User: What are the target and the starting design, and how do they fit together?

Expert: The target is the UPF0235 protein Smar_0527 from Thermoprotei, and the design is a 79-residue minibinder.

Target: MSENNEVINKILKILQESKDGVIIPIYVKPNSDRDALVLEGDELVFYTTEIPEKGRANAALIRFLSKKVGLPHSKIDIIYGARTRSKKILVRDIDTEKLAEKLTEIISSQ

Starting design: SNDEMDRYYREEADKIREKLLKKIKEDEKYKDKDLDEMPSEEVKKIILDVAKKNFSKEEVDLIKEIIENNLWVYLVYDF

Folding the sequences together gives this model.
């Protein structure tokens, strides 16, 4: 069984469909030694070198997803948990399967 | 580039965020609201309403751009 098939299936279970786009529940760990998206168990975790000050950790997440998924910042918004580590990100103008493929590629290429 | 745009908006937000947060805390409509317990769309409306009352036209236009790019997190959150 391909590692990417296992990863994409877990990601598909994590993603939530909504009328406005696809929601990514994600946990953020600031003050790390790298910017990276990791699947830890059944949970997406974003590591960032940014400190949790003045919106920098939140913005690092948006910037990372924008660059890696290939969507402008305007399509990626933190809709819940902006002041906490557990967040929900809304991604517009992409379907669930395509987003899961992109996230799998990101995780596999790091 | 996206990195240059992000840096620009971060730097501009740094100049205005203290006044913006103070004005939100002082605004009779919003001073008792917990921004953490609101949907992001409500927070964005509060930011814009307070900005229109307290900032120049040029600053309001900048704040609108920041919101449109979903970088409003630089304006109101510590995380």
């Amino acid at each position: 069984m391909s590692e990417n098939n296992e990863v994409i299936n877990k990601i598909l279970k994590i993603l939530q469909e909504s009328k406005d786009g696809v929601i990514i529940p994600i946990y953020v760990k600031p003050n790390s030694d790298r910017d990276a998206l990791v699947l830890e168990g059944d949970e997406l975790v974003f590591y960032t070198t940014e400190i949790p000050e003045k919106g920098r950790a939140n913005a690092a997440l948006i910037r990372f997803l924008s660059k890696k998924v290939g969507l402008p910042h305007s399509k990626i918004d933190i809709i819940y948990g902006a002041r906490t580590r557990s967040k929900k990100i809304l991604v517009r103008d992409i379907d669930t399967e395509k987003l899961a493929e992109k996230l799998t590629e990101i995780i596999s290429s790091q | 580039s996206n990195d240059e745009m992000d840096r620009y908006y971060r730097e501009e937000a740094d100049k205005i965020r203290e006044k913006l947060l103070k004005k939100i805390k002082e605004d009779e409509k919003y001073k008792d609201k917990d921004l953490d317990e609101m949907p992001s769309e409500e927070v964005k409306k509060i930011i814009l309403d307070v900005a229109k009352k307290n900032f120049s036209k040029e600053e309001v236009d900048l704040i609108k751009e920041i919101i449109e790019n979903n970088l409003w997190v630089y304006l109101v959150y510590d995380f």

Every structure here, and every gain, loss or lack of change, is a computed estimate rather than a measurement. The binder's first helix lies along the target's Arg63, Lys67 and His73, while its second meets the strand bearing Asp77 and Ile79. Its tail hydrogen-bonds to the backbone from target Glu53 to Asn58, and the terminal Phe79 nestles among target residues including Val28, Pro30 and Pro52.

User: What does Ser40→Thr/Leu71→Ala do to the binder?

Expert: It is predicted to destabilize the complex strongly. Ser40 rests against target Ile79, and Leu71 against target His73. The variant has no reliable pose, so neither the added branch nor the shortened side chain can be singled out.

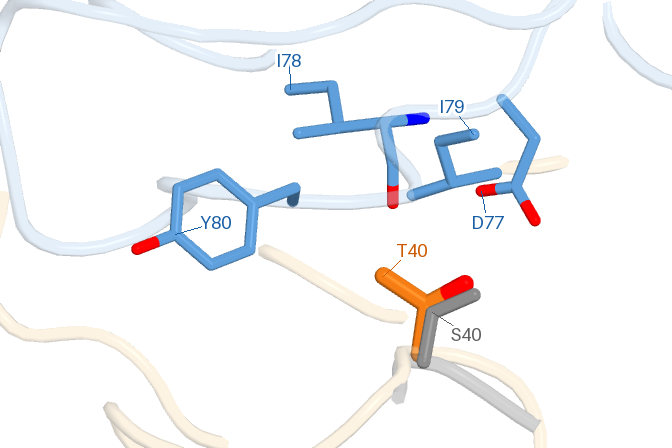
Ser40→Thr laid onto the earlier pose near target Asp77 to Tyr80, with the old side chain gray, the new one orange and target residues blue. Here and below, any dashes link polar atoms that lie close in one sampled model; the description keeps to bonds found in a majority of the models.

User: And Tyr74→Trp?

Expert: Strong destabilization is predicted. Tyr74, in the fourth helix, covers target Gly55, Arg56 and Ala59. The larger indole may not fit there, though the model is too uncertain to show it.

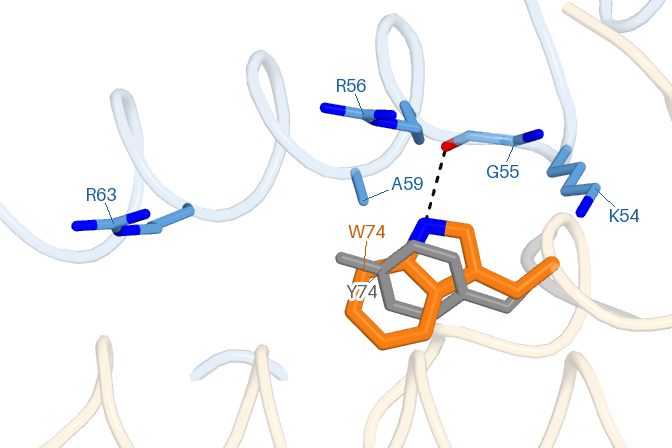
Tyr74→Trp beside target Gly55, Arg56 and Ala59.

User: What about Tyr74→Glu/Tyr77→Lys?

Expert: The pair is predicted to destabilize the complex greatly, with no dependable placement. Both rings give way to flexible, charged chains, plausibly sacrificing Tyr74's packing and Tyr77's against target Ala82 and Arg83.

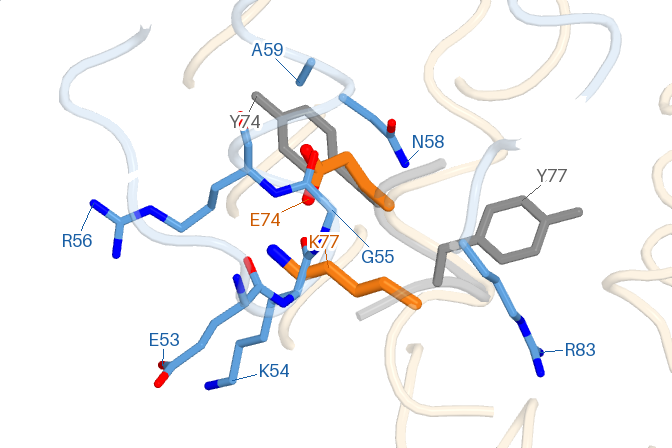
Tyr74→Glu/Tyr77→Lys laid onto the earlier pose near target Gly55, Ala59 and Arg83.

User: How does Leu71→Arg fare?

Expert: It is predicted to destabilize the complex. Arginine keeps leucine's contact with target His73 and adds a hydrogen bond, but binder Asn2 and Met5 lose their packing there, and Asn70 loses its bond to target Ser74. The new bond apparently costs more than it supplies.

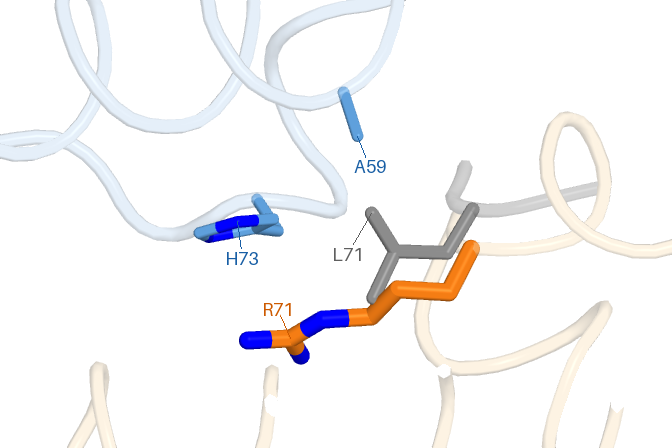
Leu71→Arg near target Ala59 and His73.

User: What happens with Asn2→Arg/Val73→His?

Expert: The prediction is a much less stable complex. Asn2 bonds to target Ser66 and touches His73, while Val73 sits on target Asn58 and Ala59. With no trustworthy pose, either substitution could be responsible.

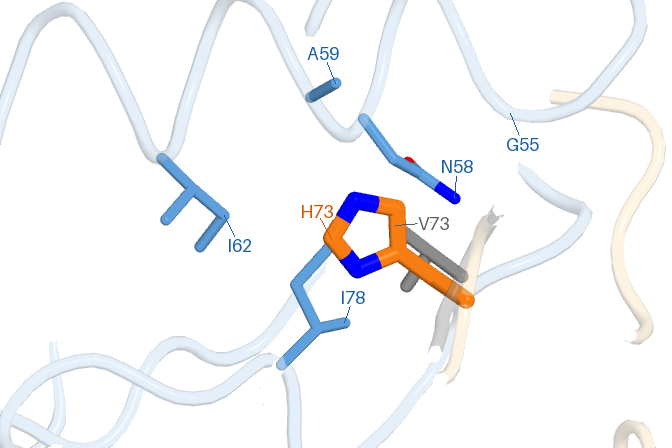
Val73→His near target Asn58, Ala59 and Ile62.

User: And Asn70→His?

Expert: This is predicted to destabilize the complex sharply, leaving its arrangement uncertain. From a binder loop, Asn70 hydrogen-bonds to the backbone of target His73, Ser74 and Ile76. A ring probably cannot reproduce the compact amide's geometry.

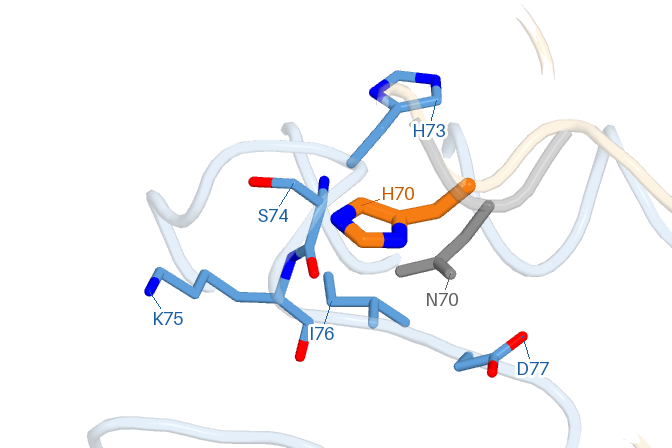
Asn70→His laid onto the earlier pose beside target His73 to Asp77.

User: What does Ser40→Leu do?

Expert: It destabilizes the predicted complex. Serine touches only target Ile79, whereas leucine also reaches Ile78, Tyr80 and Ala82. However, binder Arg17 leaves target Lys54, so the extra bulk may shift the binder.

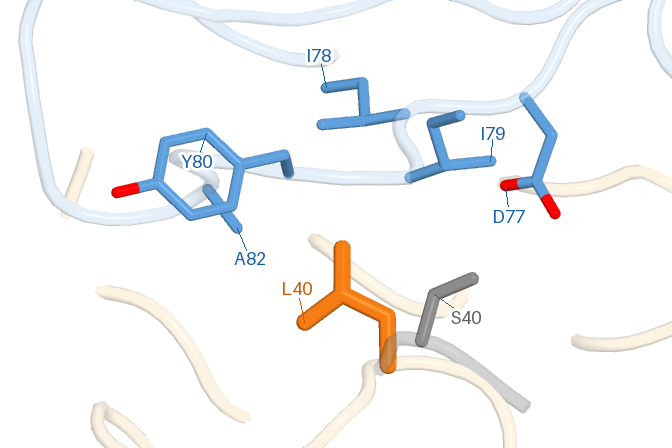
Ser40→Leu beside target Ile78, Ile79, Tyr80 and Ala82.

User: How about Val73→Tyr?

Expert: A loss of stability is predicted. The ring keeps target Asn58 but trades Ala59 for Ile78. Although binder Phe79 gains contacts, Asn70 stops packing against target Ser74 and Ile76, and Arg17 against Lys54. This spot seems better suited to a small side chain.

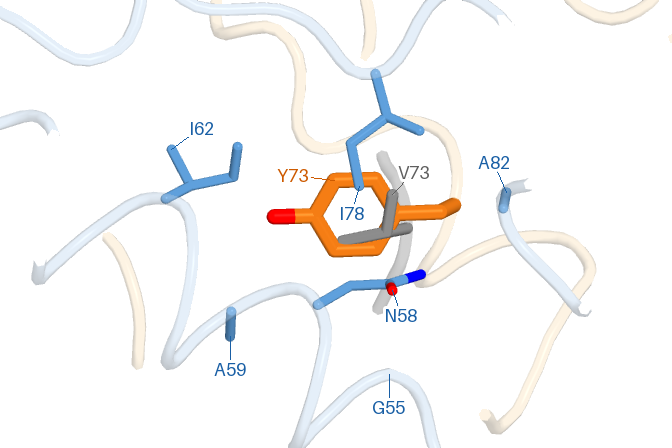
Val73→Tyr near target Asn58, Ala59 and Ile78.

User: And Glu68→Ile/Tyr74→Arg?

Expert: Together they are predicted to destabilize the complex, and no convincing pose emerges. Glu68, in the third helix, only grazes target Ser74. Losing Tyr74's packing is a plausible cause, but it is not isolated here.

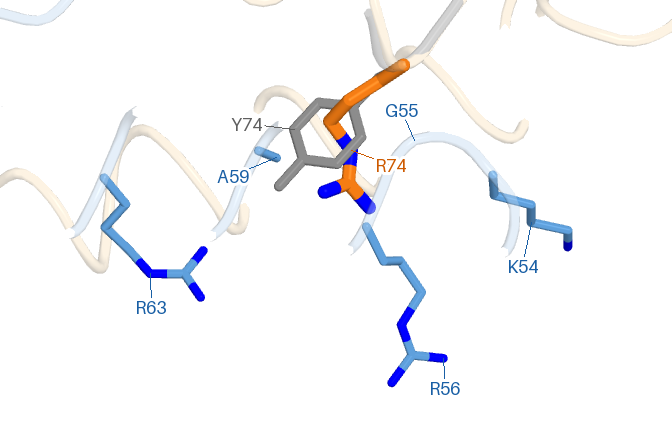
Tyr74→Arg near target Gly55, Arg56 and Ala59.

User: What about Asp6→Arg?

Expert: The complex is predicted to be far less stable. Asp6, in the first helix, forms a salt bridge with target Arg63. The variant's placement is unresolved, but reversing the charge would be expected to turn attraction into repulsion.

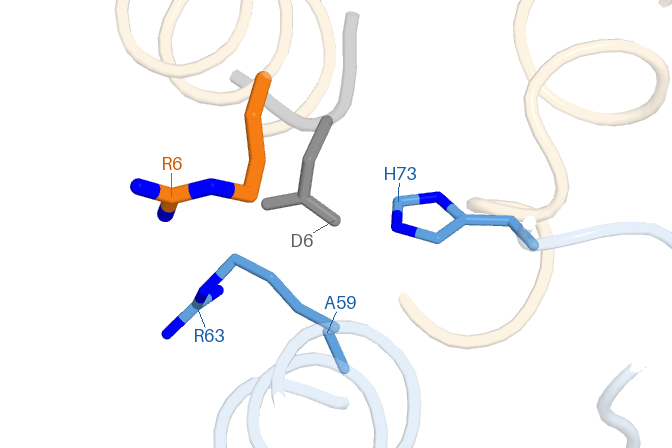
Asp6→Arg near target Arg63 and His73.

User: How does Asn2→Glu fare?

Expert: It is predicted to stabilize the complex, and this variant becomes the working design. In place of asparagine's bond to target Ser66, glutamate packs against Pro72 and hydrogen-bonds to both the backbone and side chain of His73. Its longer reach and charged acceptor group probably help.

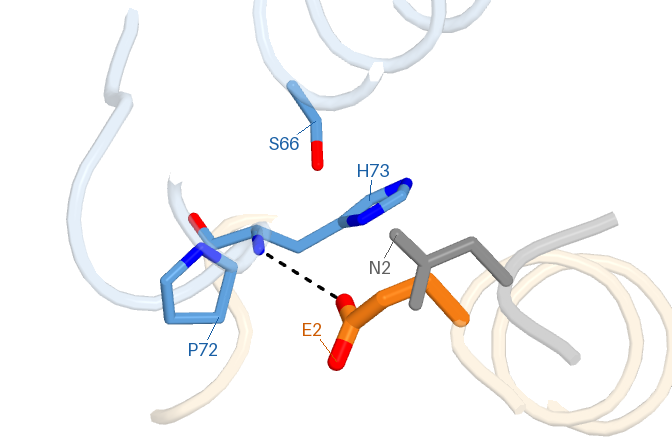
Asn2→Glu near target Ser66, Pro72 and His73.

User: And Trp72→Tyr?

Expert: This is predicted to stabilize the complex strongly, so it joins Glu2 in the working design. Tryptophan bonds to target Asp77; tyrosine retains that bond, packs against Asp77 and also bonds to the backbone of Ile78. Binder Ser40 now bonds to Asp77 too, and Val73 reaches target Ile62, suggesting that the slimmer ring allows closer seating.

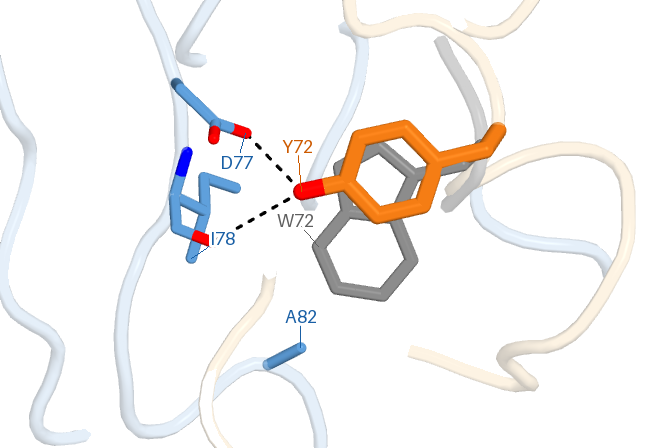
Trp72→Tyr beside target Asp77 and Ile78.

User: What does Asp14→Tyr/Asp36→Gly do?

Expert: The pair is predicted to stabilize the complex, and both are carried forward. Asp14 hardly meets target Lys54, whereas tyrosine lies against it and bonds to its backbone. Gly36 gives up a salt bridge to target Arg83, but binder Asp34 takes over, and Asp6 gains packing on target His73. The credit cannot be divided between the substitutions.

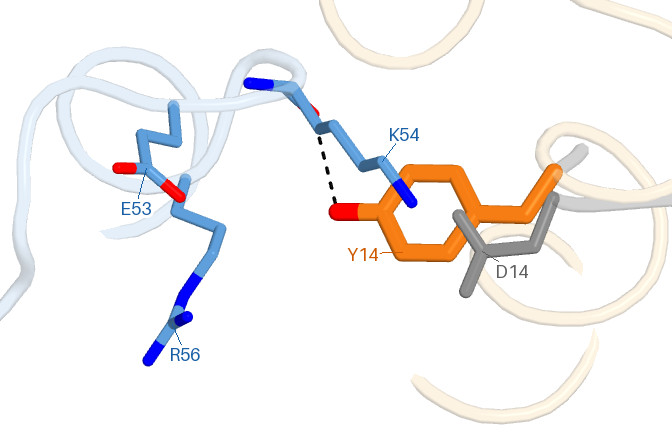
Asp14→Tyr near target Glu53, Lys54 and Arg56.

User: What about Asp3→Glu/Arg17→His?

Expert: A large destabilization is predicted relative to the working design. Asp3's salt bridge to target Lys67 and Arg17's packing on Lys54 both vanish, with no lasting replacement. Binder Asp78 also loses its backbone bond to target Gly55. Preserving the charge at position 3 does not preserve the bridge in this pair.

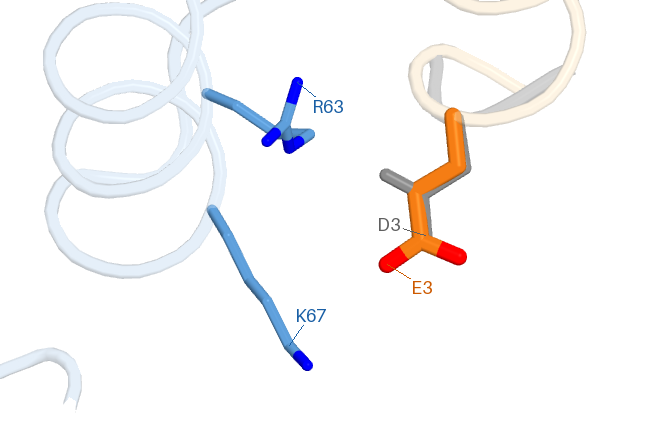
Asp3→Glu near target Arg63 and Lys67.

User: And Tyr77→Met?

Expert: It is predicted to destabilize the complex. Methionine keeps the backbone bond to target Gly55 and the contact with Ala82, but loses Arg83, while binder Tyr72 lets go of target Asp77. A flat ring may brace the tail better than a flexible chain.

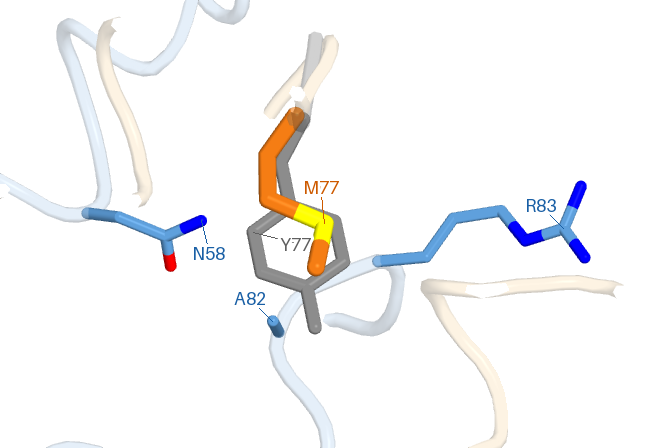
Tyr77→Met near target Ala82 and Arg83.

User: How does Pro39→Ala/Asn70→Val fare?

Expert: It greatly destabilizes the predicted complex. Alanine still touches target Tyr80, as proline does. Valine packs against target Ser74 and Asp77 but cannot make the amide's backbone bonds, and binder Glu2 and Asp6 each lose a bond to target His73. Given the earlier histidine result, losing Asn70 is the likelier cause, although Ala39 may contribute.

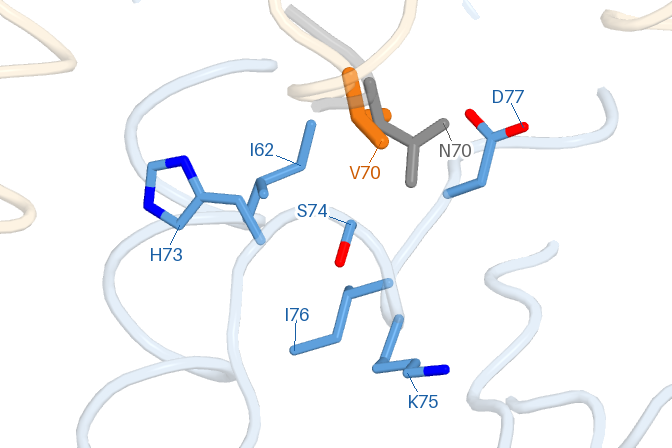
Asn70→Val beside target His73 to Asp77.

User: Which design comes out best overall?

Expert: The one carrying Asn2→Glu/Asp14→Tyr/Asp36→Gly/Trp72→Tyr. Its interface is confidently modelled, and its complex is predicted to be much more stable than the starting one.

Final design: SEDEMDRYYREEAYKIREKLLKKIKEDEKYKDKDLGEMPSEEVKKIILDVAKKNFSKEEVDLIKEIIENNLYVYLVYDF

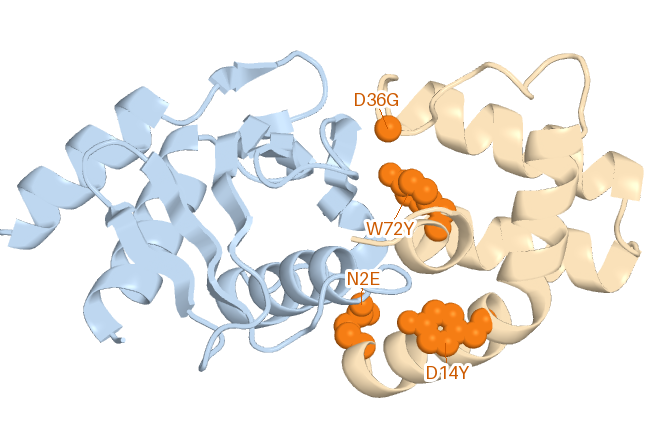
The final complex, with the target pale blue, the binder pale orange and side chains that differ from the start as orange spheres.

User: What does this target want from a binder?

Expert: The predictions favor precise polar contacts with its exposed backbone: an amide at binder position 70 for the turn from target His73 to Ile76, and tyrosine at 72 for target Asp77 and Ile78. They favor acids along the first helix, with Glu2 at target His73, Asp6 at Arg63 and, less certainly, Asp3 at Lys67.

For packing, they favor a small Ser40 and Val73, a nonpolar Leu71, and tyrosines at 74 and 77. Tyr14 against target Lys54 looks useful, though it appears only alongside Gly36. Binder Asp78 and Phe79 anchor the tail in the models, but no variant tests them.

The predictions disfavor extra bulk at 40, 73 or 74, arginine at 6 or 71, and replacing Asn70 or Tyr77. A new contact seems to help only when the surrounding interface stays well seated.